# Changing a minibinder against a bacterial four helix bundle protein

The target is a four helix bundle protein from bacteria.

Target sequence: MAIISFRDLRVWQMAMDLMEDVYRLTRSFPRQEIYGLTSQMRRAAVSIPSNIAEGHTREHRKEFLFHISTAQASLAELQTHLEIALRLNYCSFDKTNPILDRSVSLSKQLYALRNALVRRGTAH

Starting binder, the first template: MSFDSDDPEYIEARLDELEARIEAILDRMDESDEDRDQLEIFLALLKVGTFEPSSPEAFERAEERLDRIEERLE

Backbone model:
Amino acid sequence: MAIISFRDLRVWQMAMDLMEDVYRLTRSFPRQEIYGLTSQMRRAAVSIPSNIAEGHTREHRKEFLFHISTAQASLAELQTHLEIALRLNYCSFDKTNPILDRSVSLSKQLYALRNALVRRGTAH
Amino acid sequence: MSFDSDDPEYIEARLDELEARIEAILDRMDESDEDRDQLEIFLALLKVGTFEPSSPEAFERAEERLDRIEERLE
């Protein structure tokens, strides 16, 4: 059993909040995007907290590192989707910029965590 | 035990105590110890500040696990 719950991880909480933001933002996207950009954005947004929780639950440093890297990739994909949506005028800058800011904050936290986990594994 | 939601210094002191305790345990452990990975992960979480305990039960579970590890190492 893990020493702490993934629910007590700030990065997981931030990822869940970001996911909610993406679902709210994409409600206003054109219906033609239901199976396009909307679906892709929501999938990426869900993947981030899912990987954080899965990696943490495995209780092994290398497994956690792998899942954190996957979460980082999904976050970069989501950031790209947000910029695409802005360029296509699917959402306003005023509504999207706070979401981008939170995504940057999460990216910094995931990077810091990844680096801390790599340094602990010097004997491998 | 009740959580004082308006006392961040108490929470920070508890987290600092956990961090120091884990470092002391790791100094005593073999590199091959089966609990080492979990402690190194928890230490990393503490050092980057991503452990945000929502209740005193989160601290209690962590402390109980550390108690069991310390007893095994004695």
């Amino acid at each position: 059993m893990a020493i702490i719950s993934f629910r007590d991880l700030r990065v997981w909480q931030m990822a869940m909040d970001l996911m909610e933001d993406v679902y709210r933002l994409t409600r206003s996207f054109p219906r033609q995007e239901i199976y396009g950009l909307t679906s892709q954005m929501r999938r990426a947004a869900v993947s981030i907290p899912s990987n954080i929780a899965e990696g943490h639950t495995r209780e092994h440093r290398k497994e956690f590192l792998f899942h954190i890297s996957t979460a980082q990739a999904s976050l970069a994909e989501l950031q790209t989707h947000l910029e695409i949506a802005l360029r296509l005028n699917y959402c306003s800058f005023d509504k999207t910029n706070p979401i981008l800011d939170r995504s940057v904050s999460l990216s910094k936290q995931l990077y810091a965590l990844r680096n801390a986990l790599v340094r602990r594994g010097t004997a491998h | 035990m009740s959580f004082d939601s308006d006392d961040p210094e108490y929470i920070e002191a508890r987290l600092d105590e956990l961090e120091a305790r884990i470092e002391a345990i790791l100094d005593r452990m073999d590199e091959s110890d089966e609990d080492r990975d979990q402690l190194e992960i928890f230490l990393a979480l503490l050092k980057v500040g991503t452990f945000e305990p929502s209740s005193p039960e989160a601290f209690e579970r962590a402390e109980e696990r550390l108690d069991r590890i310390e007893e095994r190492l004695e």

All structures and binding outcomes described here come from computational prediction, not from measurement.

## Step 1

What do Gly49Tyr and Ala62Trp do to the binder?

They make it a far poorer predicted binder. In the template, loop residue Gly49 grazes target Arg10, and Ala62 in helix 3 grazes target Ile3 and Ile4. The variant cannot be placed reliably on the target. Crowding by either large ring is a possible cause.

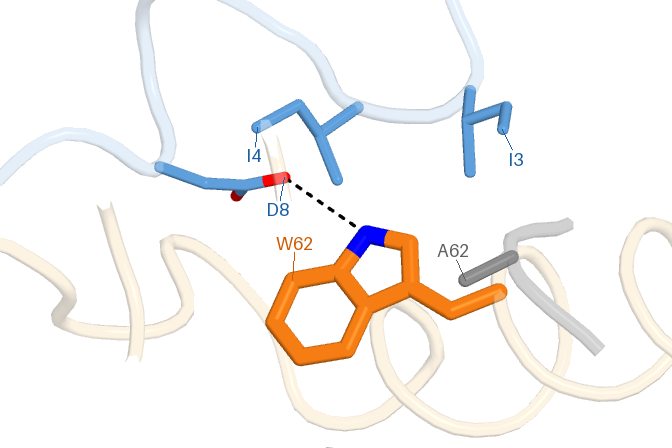
Ala62Trp near target Ile3, Ile4 and Asp8, with the old side chain gray, the new one orange and target residues blue. Dashes in these pictures mark polar contacts in a single prediction; only those that persist from model to model count as bonds in the text.

## Step 2

How do Asp37Gly, Phe42His, Gly49Ser and Arg65Ile fare together?

The design is predicted to bind much worse. The template's Asp37 hydrogen-bonds to the backbone of target Arg61, its Phe42 covers target Ile3 and Ile4, and its Arg65 bonds to the backbone of target Met1. The variant yields no trustworthy complex, and no single change can be blamed.

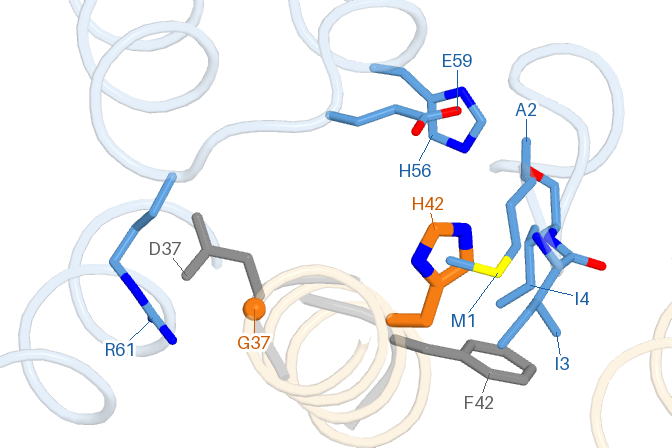
Phe42His and Asp37Gly, with target Ile3, Ile4 and Arg61.

## Step 3

What follows from Ile41Leu, in helix 2?

It is expected to reduce affinity. Binder Ile41 rests against target Glu59, His60, Arg61 and Phe64, whereas leucine keeps only Phe64. Binder Asp37 also loses its hydrogen bond, although binder Glu40 gains a salt bridge to target Arg120. The two side chains are isomers, so shape probably matters here.

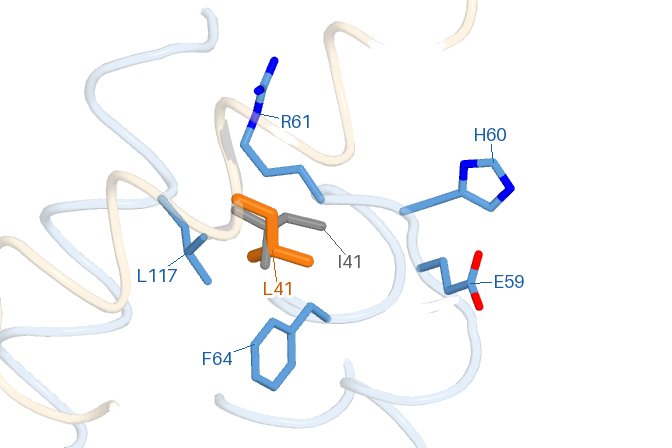
Ile41Leu beside target Glu59, His60, Arg61 and Phe64.

## Step 4

What about Asp37Leu, a turn earlier in that helix?

This is predicted to destabilize the complex greatly, and no dependable binding arrangement emerges. Leucine resembles aspartate in shape, but its side chain cannot hydrogen-bond to the backbone of target Arg61. That polar contact may help anchor the helix.

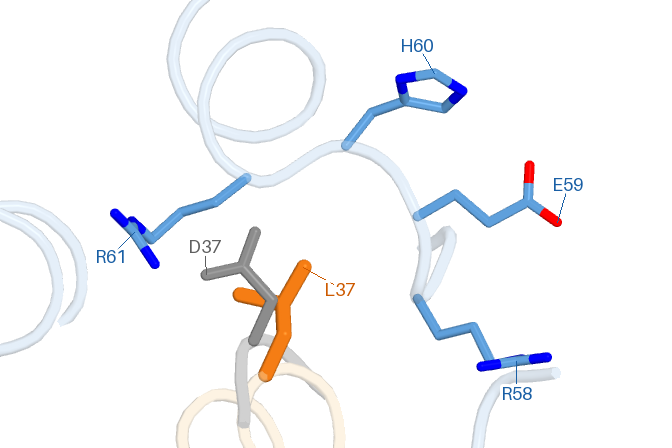
Asp37Leu next to target Glu59, His60 and Arg61.

## Step 5

How does Glu52Val, in the loop after helix 2, affect the design?

It gives a better predicted binder, which becomes the template. Both residues form a backbone-to-backbone hydrogen bond with target Asp8 and lie against target Arg10, so the contacts do not explain the gain. Valine's preference for an extended backbone might steady the pairing.

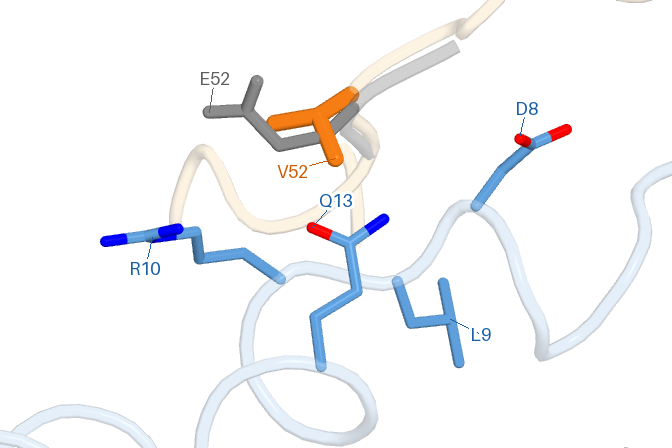
Glu52Val with target Asp8, Arg10 and Gln13.

## Step 6

What is the effect of Val48Leu, in helix 2?

The variant is expected to be a weaker binder. Leucine keeps valine's contacts with target Ala112 and Leu113 and also reaches Ala116. However, binder Ala44 loses target Ala116 and Leu117, and binder Leu45 loses target Ile4. The longer side chain may prop the helix away from the surface.

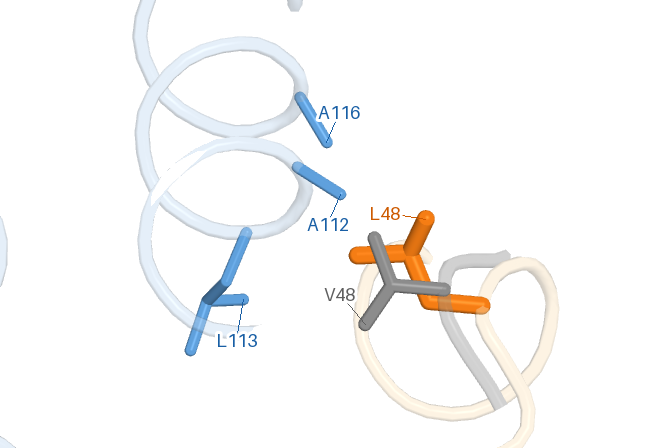
Val48Leu facing target Ala112, Leu113 and Ala116.

## Step 7

What happens with Lys47Arg and Thr50Asn?

The pair is expected to enhance affinity, and both join the template. In the loop, Asn50 retains threonine's hydrogen bonds to the backbone of target Arg10 and Val11, now nestles against both, and adds a bond to target Gln109. Binder Arg47, in helix 2, only brushes target Gly121. Asparagine looks the likelier contributor, though this step does not separate them.

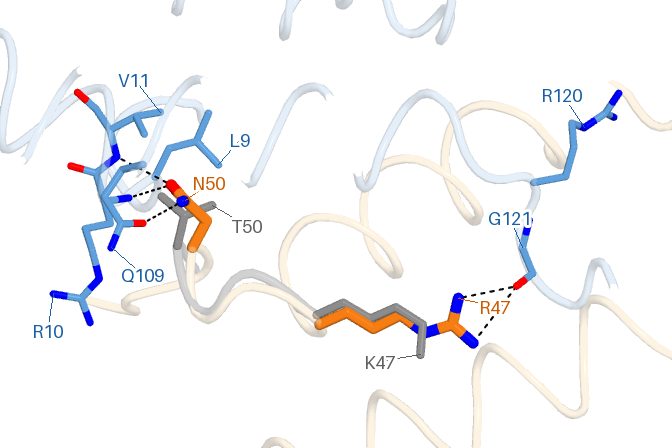
Thr50Asn and Lys47Arg, with target Arg10, Val11, Gln109 and Gly121.

## Step 8

How does the complex respond to Leu45Ala, in helix 2?

The change is predicted to stabilize it and is carried forward. Leucine presses against target Leu9 and Leu113, which alanine hardly reaches, while binder Glu40 gains contact with target Arg120. Removing hydrophobic contact is usually costly, but here less bulk may let the helix settle more comfortably.

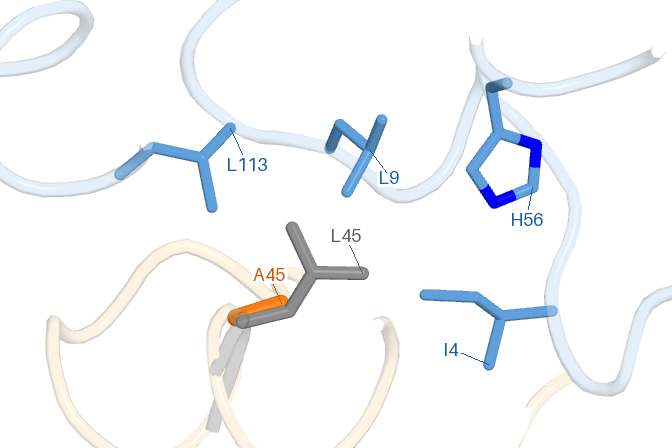
Leu45Ala opposite target Leu9 and Leu113.

## Step 9

What comes of Gln38Tyr with Ile41Met, both in helix 2?

The result is a much poorer predicted binder. Gln38 touches the target's first three residues and hydrogen-bonds to its Glu59 backbone, whereas tyrosine meets only target Ile4. Methionine reaches more of the target than isoleucine, including His56, yet binder Leu39 and Phe42 lose target Ile3. Disturbed packing at the target's N-terminus may outweigh the additions.

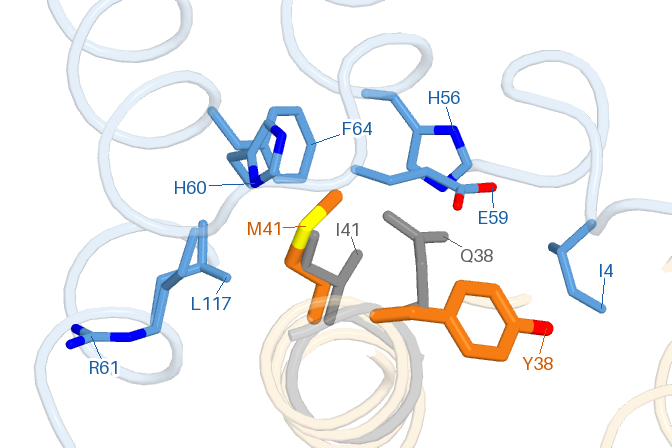
Ile41Met and Gln38Tyr, with target Ile4, His56, Glu59 and Phe64.

## Step 10

Where do Asp37Ser, Asn50Gln, Phe51Glu and Leu66Met lead?

They are expected to reduce affinity sharply. Ser37 lacks aspartate's bond to target Arg61. Glu51 trades the ring's packing against target Ile4 and Asp8 for a salt bridge to Arg10, and Met66 makes no lasting contact. Binder positions 50 and 52 lose their backbone-to-backbone bonds to the target, suggesting that the loop has shifted.

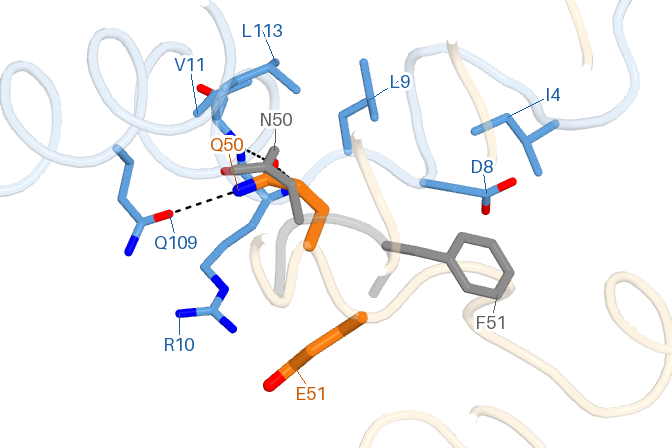
Asn50Gln and Phe51Glu among target Ile4, Asp8, Arg10 and Gln109.

## Step 11

What do Phe3Tyr, Ile22Thr, Val48Ala and Arg61Gln produce?

This design is predicted to bind better and becomes the template. Binder positions 3, 22 and 61 have no persistent target contact before or after. Ala48 still meets target Ala112 and Leu113, so a methyl group appears sufficient there. The contacts offer no clear reason for the gain, which belongs to the group.

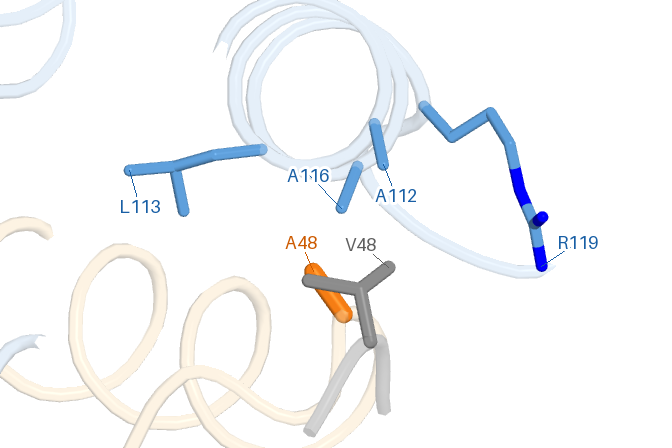
Val48Ala beside target Ala112, Leu113 and Ala116.

## Step 12

How do Ala44Val in helix 2 and Arg65Leu in helix 3 perform?

They are predicted to destabilize the complex severely. Val44 meets the same target Ala116 and Leu117 as alanine, but binder Ile41 loses Leu117, perhaps through crowding. Leu65 keeps target Ile3 while giving up arginine's contact with Met1 and its bond to the Ala2 backbone. Either change could be responsible.

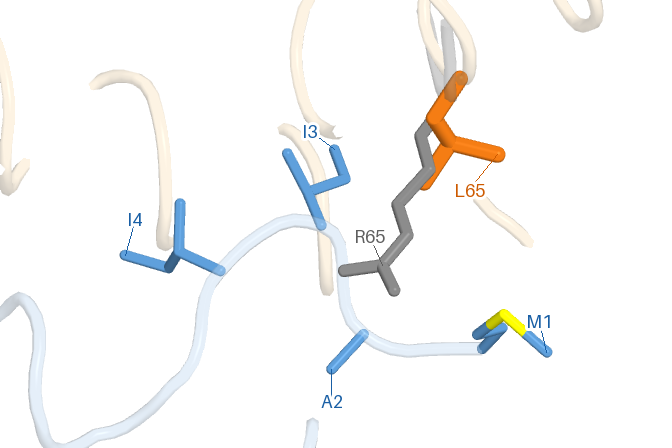
Arg65Leu near target Met1, Ala2 and Ile3.

## Step 13

What results from Asp37Ser, Glu40Asp, Arg65Thr and Arg68Val?

The design is expected to be a weaker binder. Ser37 still hydrogen-bonds to the target backbone, and binder position 68 has no stable contact either way. Asp40 keeps glutamate's charge but loses its salt bridges to target Arg61 and Arg120, probably for lack of reach. Thr65 retains only target Ile3. Both losses may contribute.

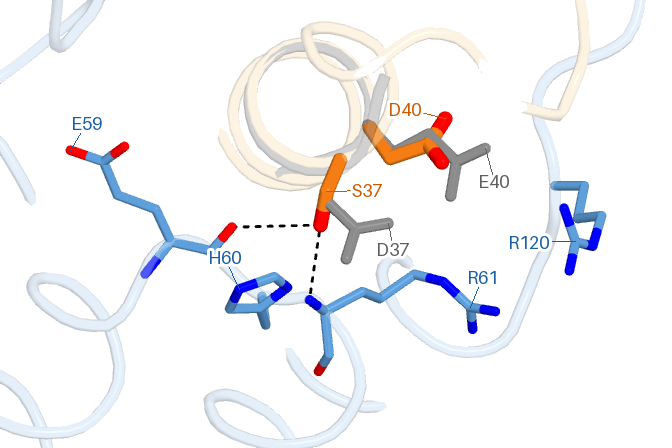
Asp37Ser and Glu40Asp, with target Glu59, Arg61 and Arg120.

## Step 14

How does the design fare with Gln38Lys, Ala48Leu, Ser54Asp and Gln61Ala?

It is predicted to bind worse. Lys38 gains a salt bridge to target Glu59, and Ala61 skims target Ile3. In the loop, however, Asp54 replaces serine's hydrogen bonds to target Asp8 with a nearby negative charge, a likely repulsion. Leucine at binder position 48, unfavorable alone in step 6, may add to the cost.

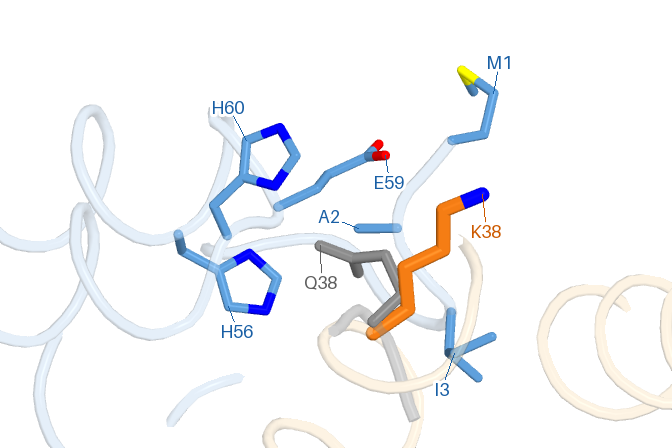
Gln38Lys with target Met1, Ile3 and Glu59.

## Step 15

What does Asn50Thr do on its own?

Restoring threonine is expected to reduce affinity. The hydrogen bonds to the backbone of target Arg10 and Val11 survive, but the packing against them and the bond to target Gln109 disappear. Binder Val52 also loses target Gln13. This isolates a benefit of asparagine, plausibly the reach of its amide.

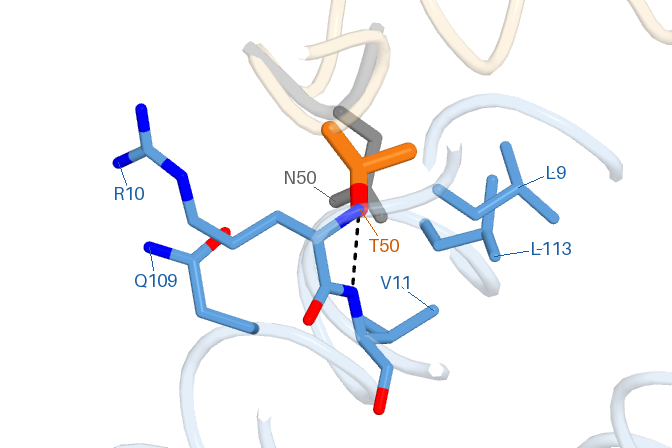
Asn50Thr alongside target Arg10, Val11 and Gln109.

## Step 16

What happens when Ile41Glu accompanies Phe51Leu?

The variant is a far poorer predicted binder. Leu51 preserves the ring's contacts with target Ile4 and Asp8. Glu41 hydrogen-bonds to the backbone of target His60 and Arg61, while binder Asp37 loses its own bond there. A charge against hydrophobic target Phe64 and Leu117 is probably costly, though neither change is tested alone.

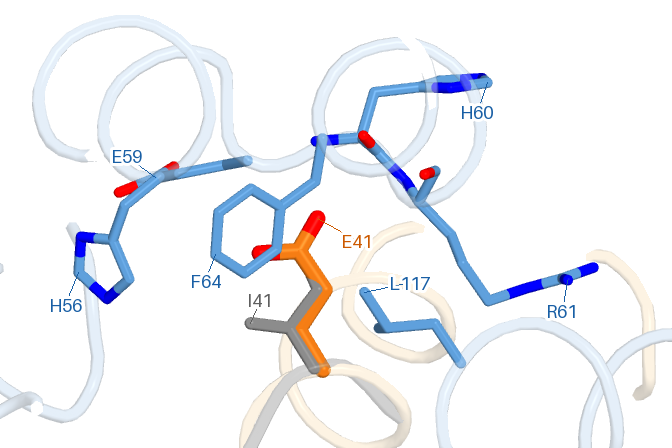
Ile41Glu amid target His60, Arg61, Phe64 and Leu117.

## The resulting design

The best design is the template from step 11, predicted to bind far better than the start. It carries Phe3Tyr, Ile22Thr, Leu45Ala, Lys47Arg, Val48Ala, Thr50Asn, Glu52Val and Arg61Gln.

Final sequence: MSYDSDDPEYIEARLDELEARTEAILDRMDESDEDRDQLEIFLAALRAGNFVPSSPEAFEQAEERLDRIEERLE

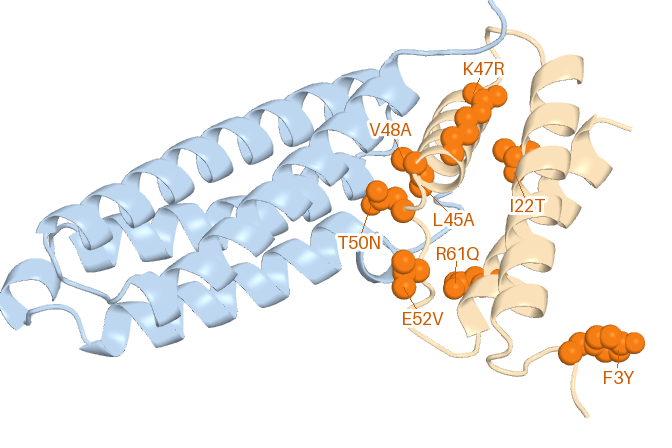
The final complex, with the target pale blue, the binder pale orange and side chains that differ from the start as orange spheres.

## What this target wants from a binder

Along binder helix 2, the predictions favor Asp37 bonding to the backbone of target Arg61, and Ile41 fitting against target Phe64 and the nearby loop. The best design also has Glu40, long enough to reach target Arg61 and Arg120, and Phe42 over target Ile3 and Ile4. Small side chains appear to suit binder positions 44, 45 and 48, facing the target's hydrophobic patch around Leu113, with the most direct evidence for Ala45.

In the binder's following loop, the predictions favor Asn50 and Val52, whose backbones pair with target Arg10 and Asp8. Keeping binder Phe51 for packing, Ser54 for bonding to target Asp8, and Arg65 for reaching the target's N-terminus also looks favorable, though these were changed only in groups.

The predictions argue against leucine at binder positions 37, 41 and 48. Combined changes also cast doubt on large rings at 38, 49 and 62, and on negative charge at 41, 51 and 54. Extra contacts at one position tend not to help when its neighbors lose theirs.